# A nanobody against the UPF0102 protein CZ674_05215

The surface this nanobody covers is a helical face of CZ674_05215, a UPF0102 protein from Actinomycetota, together with the strands beside it. It mixes hydrophobic side chains with acidic and basic ones.

Target sequence: MKDRAQTGRIGEDLAAEHLERQGYQIIDRNWRCSLGELDIVAFAGGLTVAVEVKTRRSARFGPPLEAITEEKLARLRLLAVEWMRAHDRRGRIRLDAIGIELKPEGRARIQHVEAMS

Starting nanobody: EVQLVESGGGLVQAGESLRLSCAASGSTSGINLMGWYRQPPGKQREGVAAITSEGYASYAESVKGRFAISKANAKNTVYLQMNSLRPEDTAVYYCKVRREGRRYWGQGTQVTVSS

Predicted structure:
């Protein structure tokens, strides 16, 4: 529990900072509903973006984004639609992914994939 | 309330080094991340480097390999070691702290790199 939860928090903080550096405004984090959770919802250039964050502590694995299955992607789309409805927002929402690798020496590698669907 | 005090700015020649520091005081428990932004003359503020309370660092592409961010855990102080400075690194450098979802900014310190 502690190690996995801590790893997730570190990754999400780095992802949020990455988005802010790129000019995004963070408008929600860790939003839950009956369908699941959205990690980050951000706004940039008139577009609402739901961001899935995947974090790992090792460089042994393949790309973090390959771990997002079609099933997970479909669920993220439903969550994004529900977030828009719950916040009385209209328009398109984009789905992004941010992969975070936490290296043993204290470096973090960040990969941001826009419009992953 | 978090107060940030920056120091270490100045005028240097291209290729030289500077070390910036930023000490956080006040309500410092719950700080998740500390970092540096810069605002070049006539341009928008841009992110430079950040480090989490657990010690994980990230950098803007333009400074990777030249700048190193670090922190002193017991002092709530973050440092930015800036090596191989270039004229395009000239900017006002700002310390930023994120604590419990809020962002706090320092006053800024001028770094000028002459050719």
């Amino acid at each position: 529990m502690k190690d996995r939860a801590q790893t997730g928090r570190i990754g999400e903080d780095l992802a949020a900072e990455h988005l802010e550096r790129q000019g995004y405004q963070i408008i929600d984090r860790n939003w839950r509903c009956s369908l699941g959770e959205l990690d980050i919802v951000a706004f940039a250039g008139g577009l609402t973006v739901a961001v899935e964050v995947k974090t790992r502590r090792s460089a042994r694995f393949g790309p973090p984004l390959e771990a997002i299955t079609e099933e997970k992607l479909a669920r993220l789309r439903l969550l994004a639609v529900e977030w828009m409805r719950a916040h009385d927002r209209r328009g398109r929402i984009r789905l992004d992914a941010i992969g975070i690798e936490l290296k043993p020496e204290g470096r973090a590698r960040i990969q941001h994939v826009e419009a992953m669907s | 309330e978090v107060q940030l005090v920056e120091s270490g700015g100045g005028l240097v020649q291209a290729g030289e080094s500077l070390r910036l520091s930023c000490a956080a005081s006040g309500s410092t428990s719950g700080i998740n991340l500390m970092g540096w932004y810069r605002q070049p003359p006539g341009k928008q503020r841009e992110g430079v480097a950040a480090i989490t309370s657990e010690g994980y660092a990230s950098y803007a592409e333009s400074v990777k390999g030249r700048f190193a961010i670090s922190k002193a855990n017991a002092k709530n102080t973050v440092y930015l070691q800036m090596n191989s400075l270039r004229p395009e690194d000239t900017a006002v450098y700002y310390c930023k702290v994120r604590r419990e979802g809020r962002r706090y900014w320092g006053q800024g310190t001028q770094v000028t790199v002459s050719s």

Numbering is sequential along each chain, with no antibody scheme. All structures and binding effects here are computed, reflecting how a structure prediction model judges the interface, and none is measured. Each trial edits the working design, the best so far, and is compared with it.

## Trial 1: E54L

With E54L in CDR2, predicted affinity falls sharply. The binder's Glu54 rests against target Ile10, so leucine might seem a natural partner, yet the variant has no reliable pose. The lost carboxylate may matter more than added hydrophobicity. The edit is dropped.

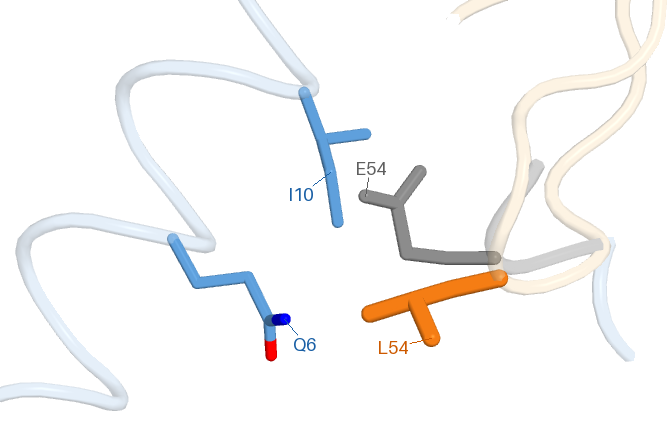
E54L is shown near target Gln6 and Ile10, with the old side chain gray, the new one orange and target residues blue. Each close-up shows one of several predicted models, with close polar atoms joined by dashes; the text follows the consensus of the predictions, so the two can differ.

## Trial 2: Y56L

Y56L, also in CDR2, comes out far behind in the prediction and is discarded. Tyr56 lies against target Ile10, Leu102 and Gly106 and hydrogen-bonds to Arg57. With leucine, the binder cannot be placed confidently, perhaps because a smaller, branched side chain cannot span this patch as a flat ring does.

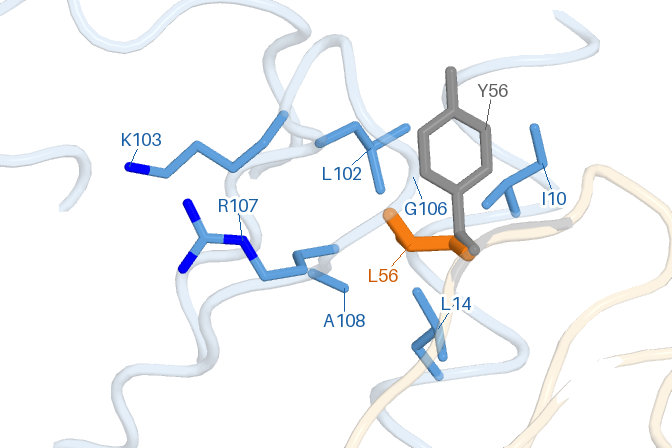
Y56L, laid onto the earlier design's pose, is shown with target Ile10, Leu14, Leu102, Lys103, Gly106, Arg107 and Ala108.

## Trial 3: S29D

S29D in CDR1 leaves predicted binding about level. Neither serine nor aspartate touches the target consistently, so the new charge has no evident partner. Ser29 stays.

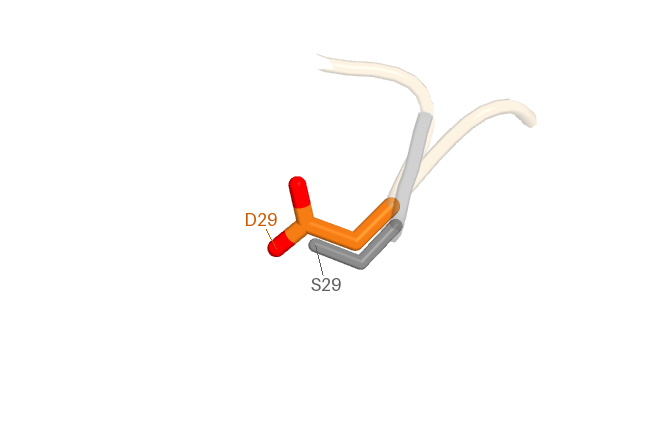
S29D is shown with no target residue close enough to draw.

## Trial 4: S58F

S58F in CDR2 is predicted to bind worse. Ser58 hydrogen-bonds to target Arg21, whereas phenylalanine presses against Leu14, Glu17, Arg21 and Ile110. Binder Asn32 gains contact with target Asp13, but binder Ala50 loses touch with target Glu17. The rigid ring may fit awkwardly and shift its neighbours, despite reaching more surface. It is not kept.

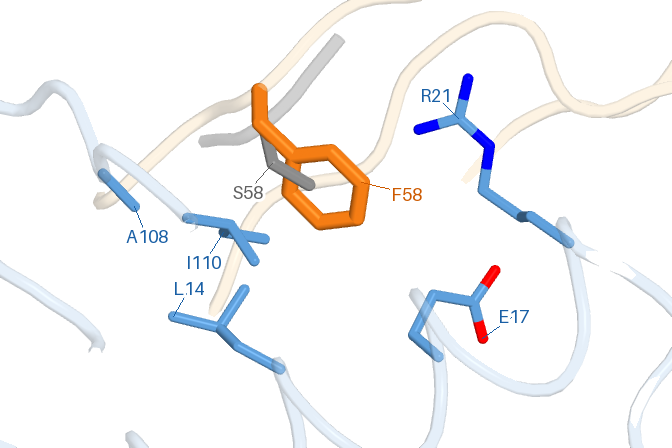
S58F is shown with target Leu14, Glu17, Arg21, Ala108 and Ile110.

## Trial 5: Y56F

Y56F brings a predicted gain and joins the working design. This CDR2 ring keeps its contacts with target Ile10, Leu102 and Gly106, giving up only the hydrogen bond to Arg57. Taken with the leucine result, this suggests that the ring is what counts, while the hydroxyl may cost more to desolvate than its bond repays.

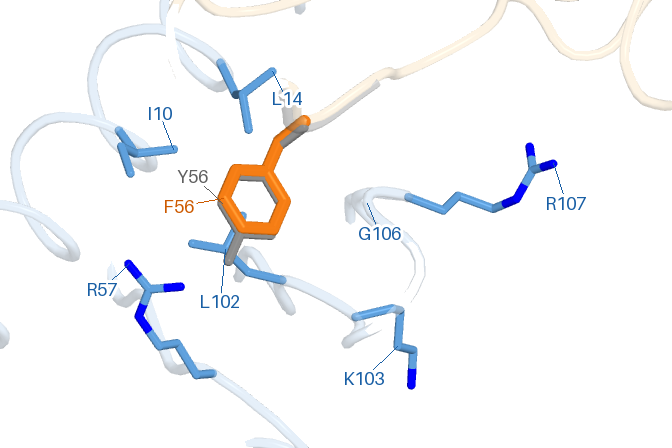
Y56F is shown with target Ile10, Leu14, Arg57, Leu102, Lys103, Gly106 and Arg107.

## Trial 6: L33I

L33I in CDR1 scores about the same as the working design. Leucine touches target Glu17, and isoleucine touches Leu14 as well, while binder Tyr37 gains contact with target Arg21. The isomer seems to fit, but the extra contacts bring no predicted benefit, so Leu33 remains.

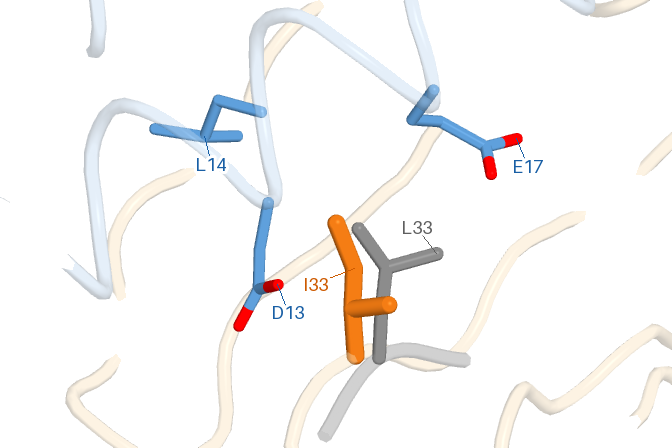
L33I is shown with target Asp13, Leu14 and Glu17.

## Trial 7: E54D

E54D is inferior by the score and is set aside. In the working design, Glu54 of CDR2 now forms a salt bridge with target Arg9 besides touching Ile10. Aspartate keeps the Ile10 contact but trades the bridge for a hydrogen bond to Gln6. Being one carbon shorter, it probably holds its charge too far from the arginine.

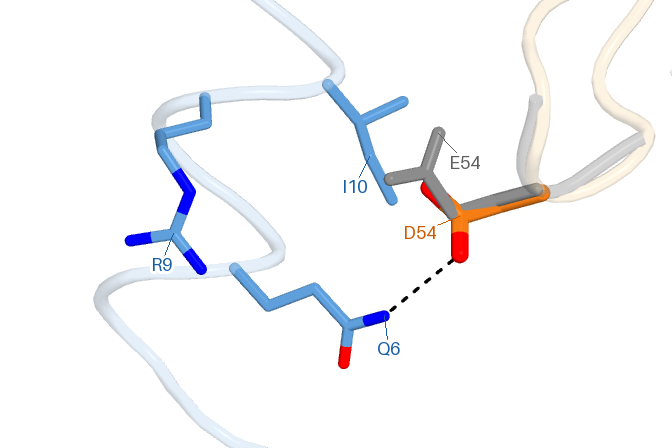
E54D is shown with target Gln6, Arg9 and Ile10.

## Trial 8: R98I

R98I in CDR3 gives a predicted loss. Arg98 forms a salt bridge with target Glu20, while isoleucine makes no lasting contact. A short hydrophobic side chain has little to offer this acidic site, which probably explains the decline. Arg98 is retained.

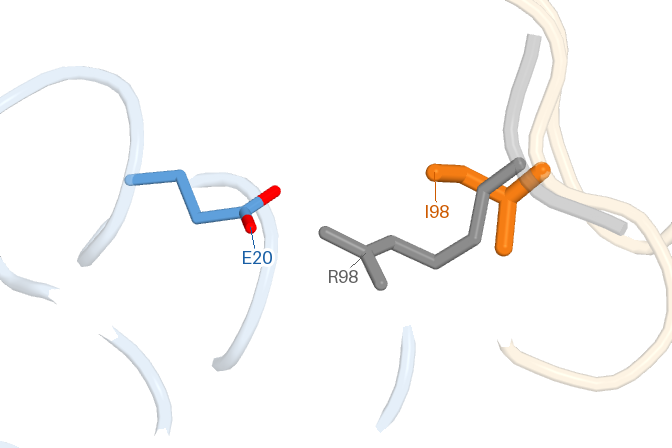
R98I is shown with target Glu20.

## Trial 9: R103T

Predicted affinity hardly moves with R103T, also in CDR3. Binder Arg103, salt-bridged to target Glu20 in the starting design, only grazes it in the working design, and threonine has no consistent partner. Unlike Arg98, this arginine appears to contribute little. The edit is not adopted.

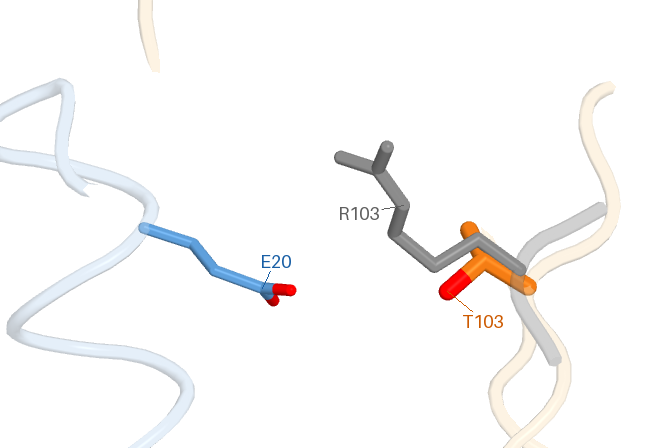
R103T is shown with target Glu20.

## Trial 10: L33F

L33F is predicted to bind far worse and is dropped. Leu33 of CDR1 sits against target Glu17, and with phenylalanine no trustworthy pose emerges. Since isoleucine is tolerated, the ring may simply be too bulky this close to the helix.

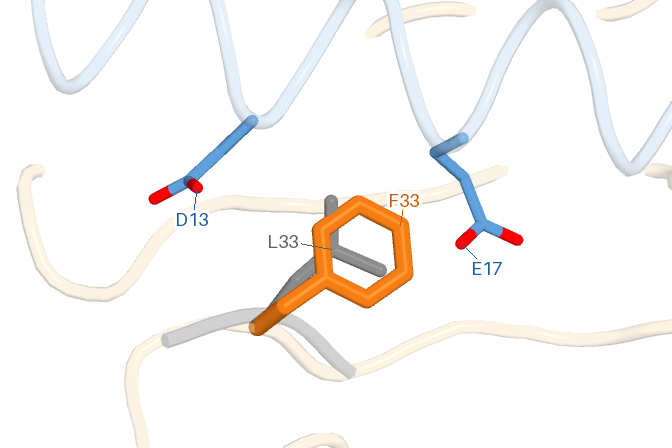
L33F is shown with target Asp13 and Glu17.

## Trial 11: L33M

L33M comes out roughly even in the prediction. The contact at this CDR1 position moves from target Glu17 to Asp13 and Leu14. Flexible methionine can presumably adapt to space that a ring cannot, but it offers no advantage, and leucine stays.

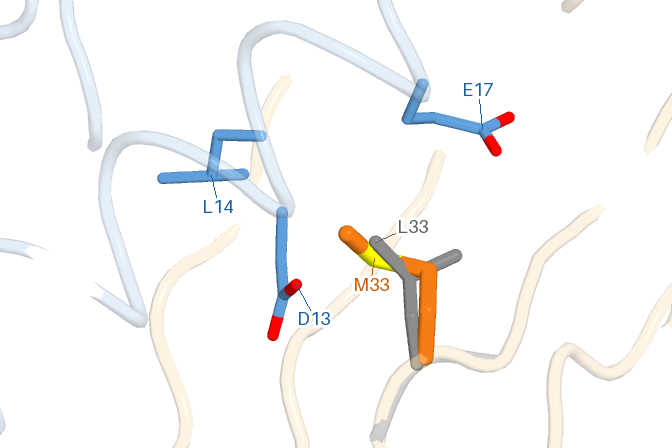
L33M is shown with target Asp13, Leu14 and Glu17.

## Trial 12: E54S

E54S causes a large predicted loss and is discarded. Serine still touches target Ile10 from CDR2 but loses the salt bridge to Arg9, and a new contact between binder Phe56 and target Arg57 does not compensate. Both neutral replacements cost more than aspartate, suggesting that charge matters most here, with length also contributing.

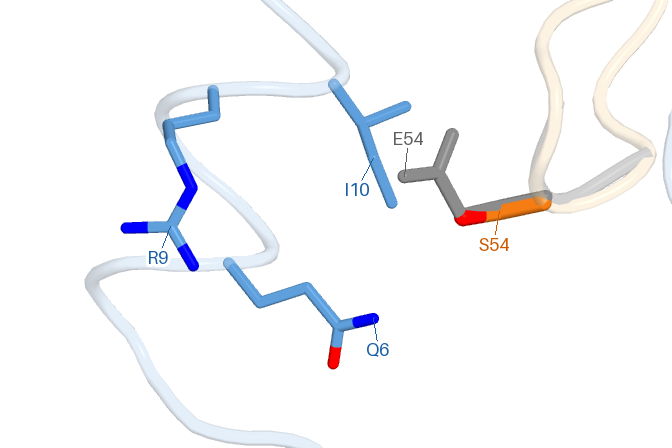
E54S is shown with target Gln6, Arg9 and Ile10.

## Trial 13: N32R

With N32R in CDR1, predicted affinity rises, and the edit is carried forward. Asn32 only brushes target Arg9 and Asp13. Arginine lies against both and forms a salt bridge with Asp13, while binder Leu33 gains contact with target Asp13 and Leu14. The bridge and closer fit apparently outweigh repulsion from the target's nearby Arg9 and Arg29.

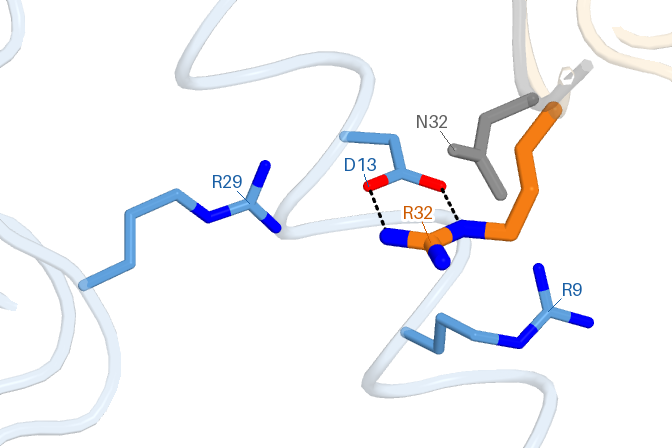
N32R is shown with target Arg9, Asp13 and Arg29.

## Trial 14: S58M

S58M comes out ahead in the prediction and enters the working design. Methionine gives up serine's hydrogen bond to target Arg21 but reaches from CDR2 to Leu14, Glu17, His18 and Ile110. The backbone of binder Ala49 now hydrogen-bonds to Arg21. Phenylalanine reaches much the same surface with a predicted loss, so flexibility probably lets methionine fill the space without strain.

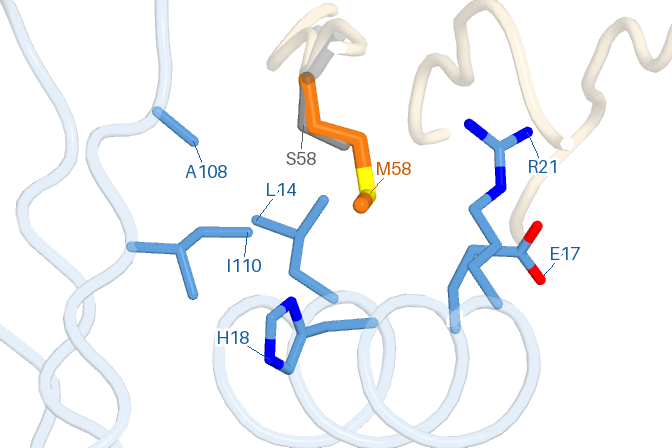
S58M is shown with target Leu14, Glu17, His18, Arg21, Ala108 and Ile110.

## Trial 15: R98K

R98K makes no clear difference to predicted binding, so Arg98 stays in CDR3. Lysine keeps the salt bridge to target Glu20 and adds one to Glu17, while binder Leu33 loses contact with target Leu14. Given the loss with isoleucine, this site seems to need a long, positive side chain, with either kind serving.

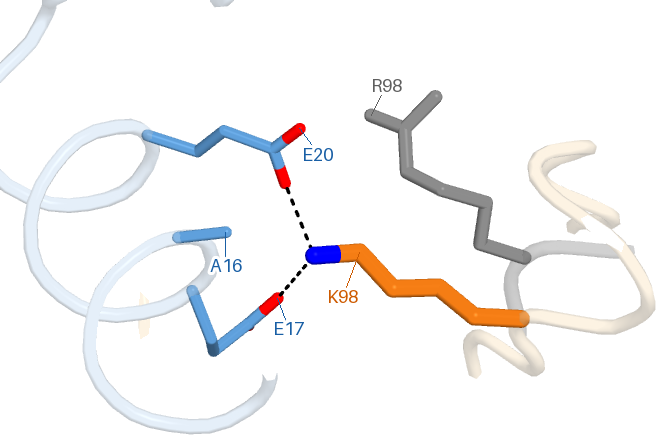
R98K is shown with target Ala16, Glu17 and Glu20.

## Trial 16: R32L

R32L is far inferior by the score and is not kept. Leucine in CDR1 touches target Arg9 and Asp13 but cannot form arginine's salt bridge with Asp13. Elsewhere, binder Thr52 gains contact with target Ile10 as Phe56 loses it. Binder Glu54 pairs with target Arg57, and binder Arg98 approaches the like-charged target Arg29. Losing the bridge may unsettle the wider interface.

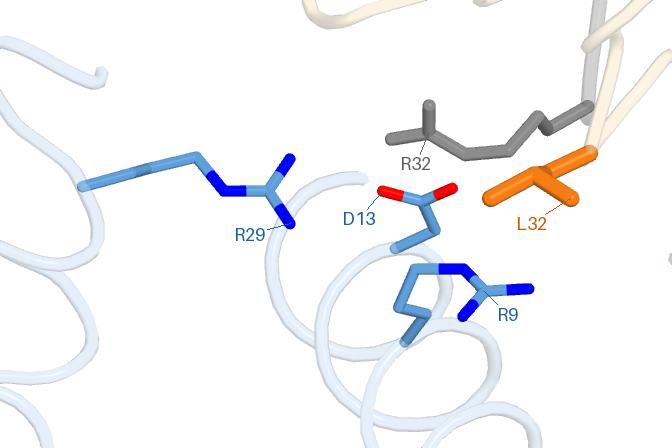
R32L is shown with target Arg9, Asp13 and Arg29.

## The final design

The best design overall carries N32R+Y56F+S58M. It is predicted to bind far better than the starting nanobody, and its interface is modelled with confidence.

Final sequence: EVQLVESGGGLVQAGESLRLSCAASGSTSGIRLMGWYRQPPGKQREGVAAITSEGFAMYAESVKGRFAISKANAKNTVYLQMNSLRPEDTAVYYCKVRREGRRYWGQGTQVTVSS

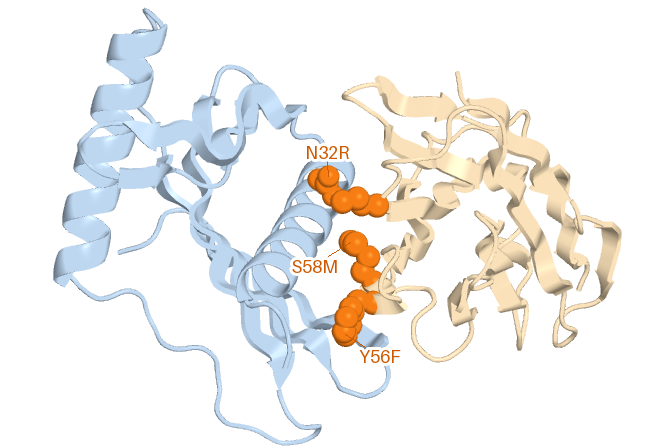
The final complex shows the target in pale blue and the binder in pale orange, with side chains that differ from the start as orange spheres.

## What this target wants from a binder

Along the helix's acidic side, the predictions favor positive charge: arginine at binder position 32 for target Asp13, and arginine or lysine at 98 for Glu20. Binder Lys96 also pairs with target Glu17 and Glu20, though it is never varied.

On the hydrophobic surface, they favor phenylalanine at binder position 56, over target Ile10, Leu102 and Gly106, and methionine at 58, against Leu14 and Ile110. Between the two, binder Ala57 makes backbone hydrogen bonds to target Gly106 and Ala108. Binder position 33 accepts leucine, isoleucine or methionine. Position 54 does best with glutamate, although the final model lacks its bridge to target Arg9, so the contacts explain that preference only partly.

The predictions disfavor phenylalanine at binder positions 33 and 58, leucine at 32 and 56, isoleucine at 98, and shortening or neutralizing Glu54. The edits tried at 29 and 103 matter little. Overall, they favor side chains matched to their site in charge and shape over those that merely touch more of the target.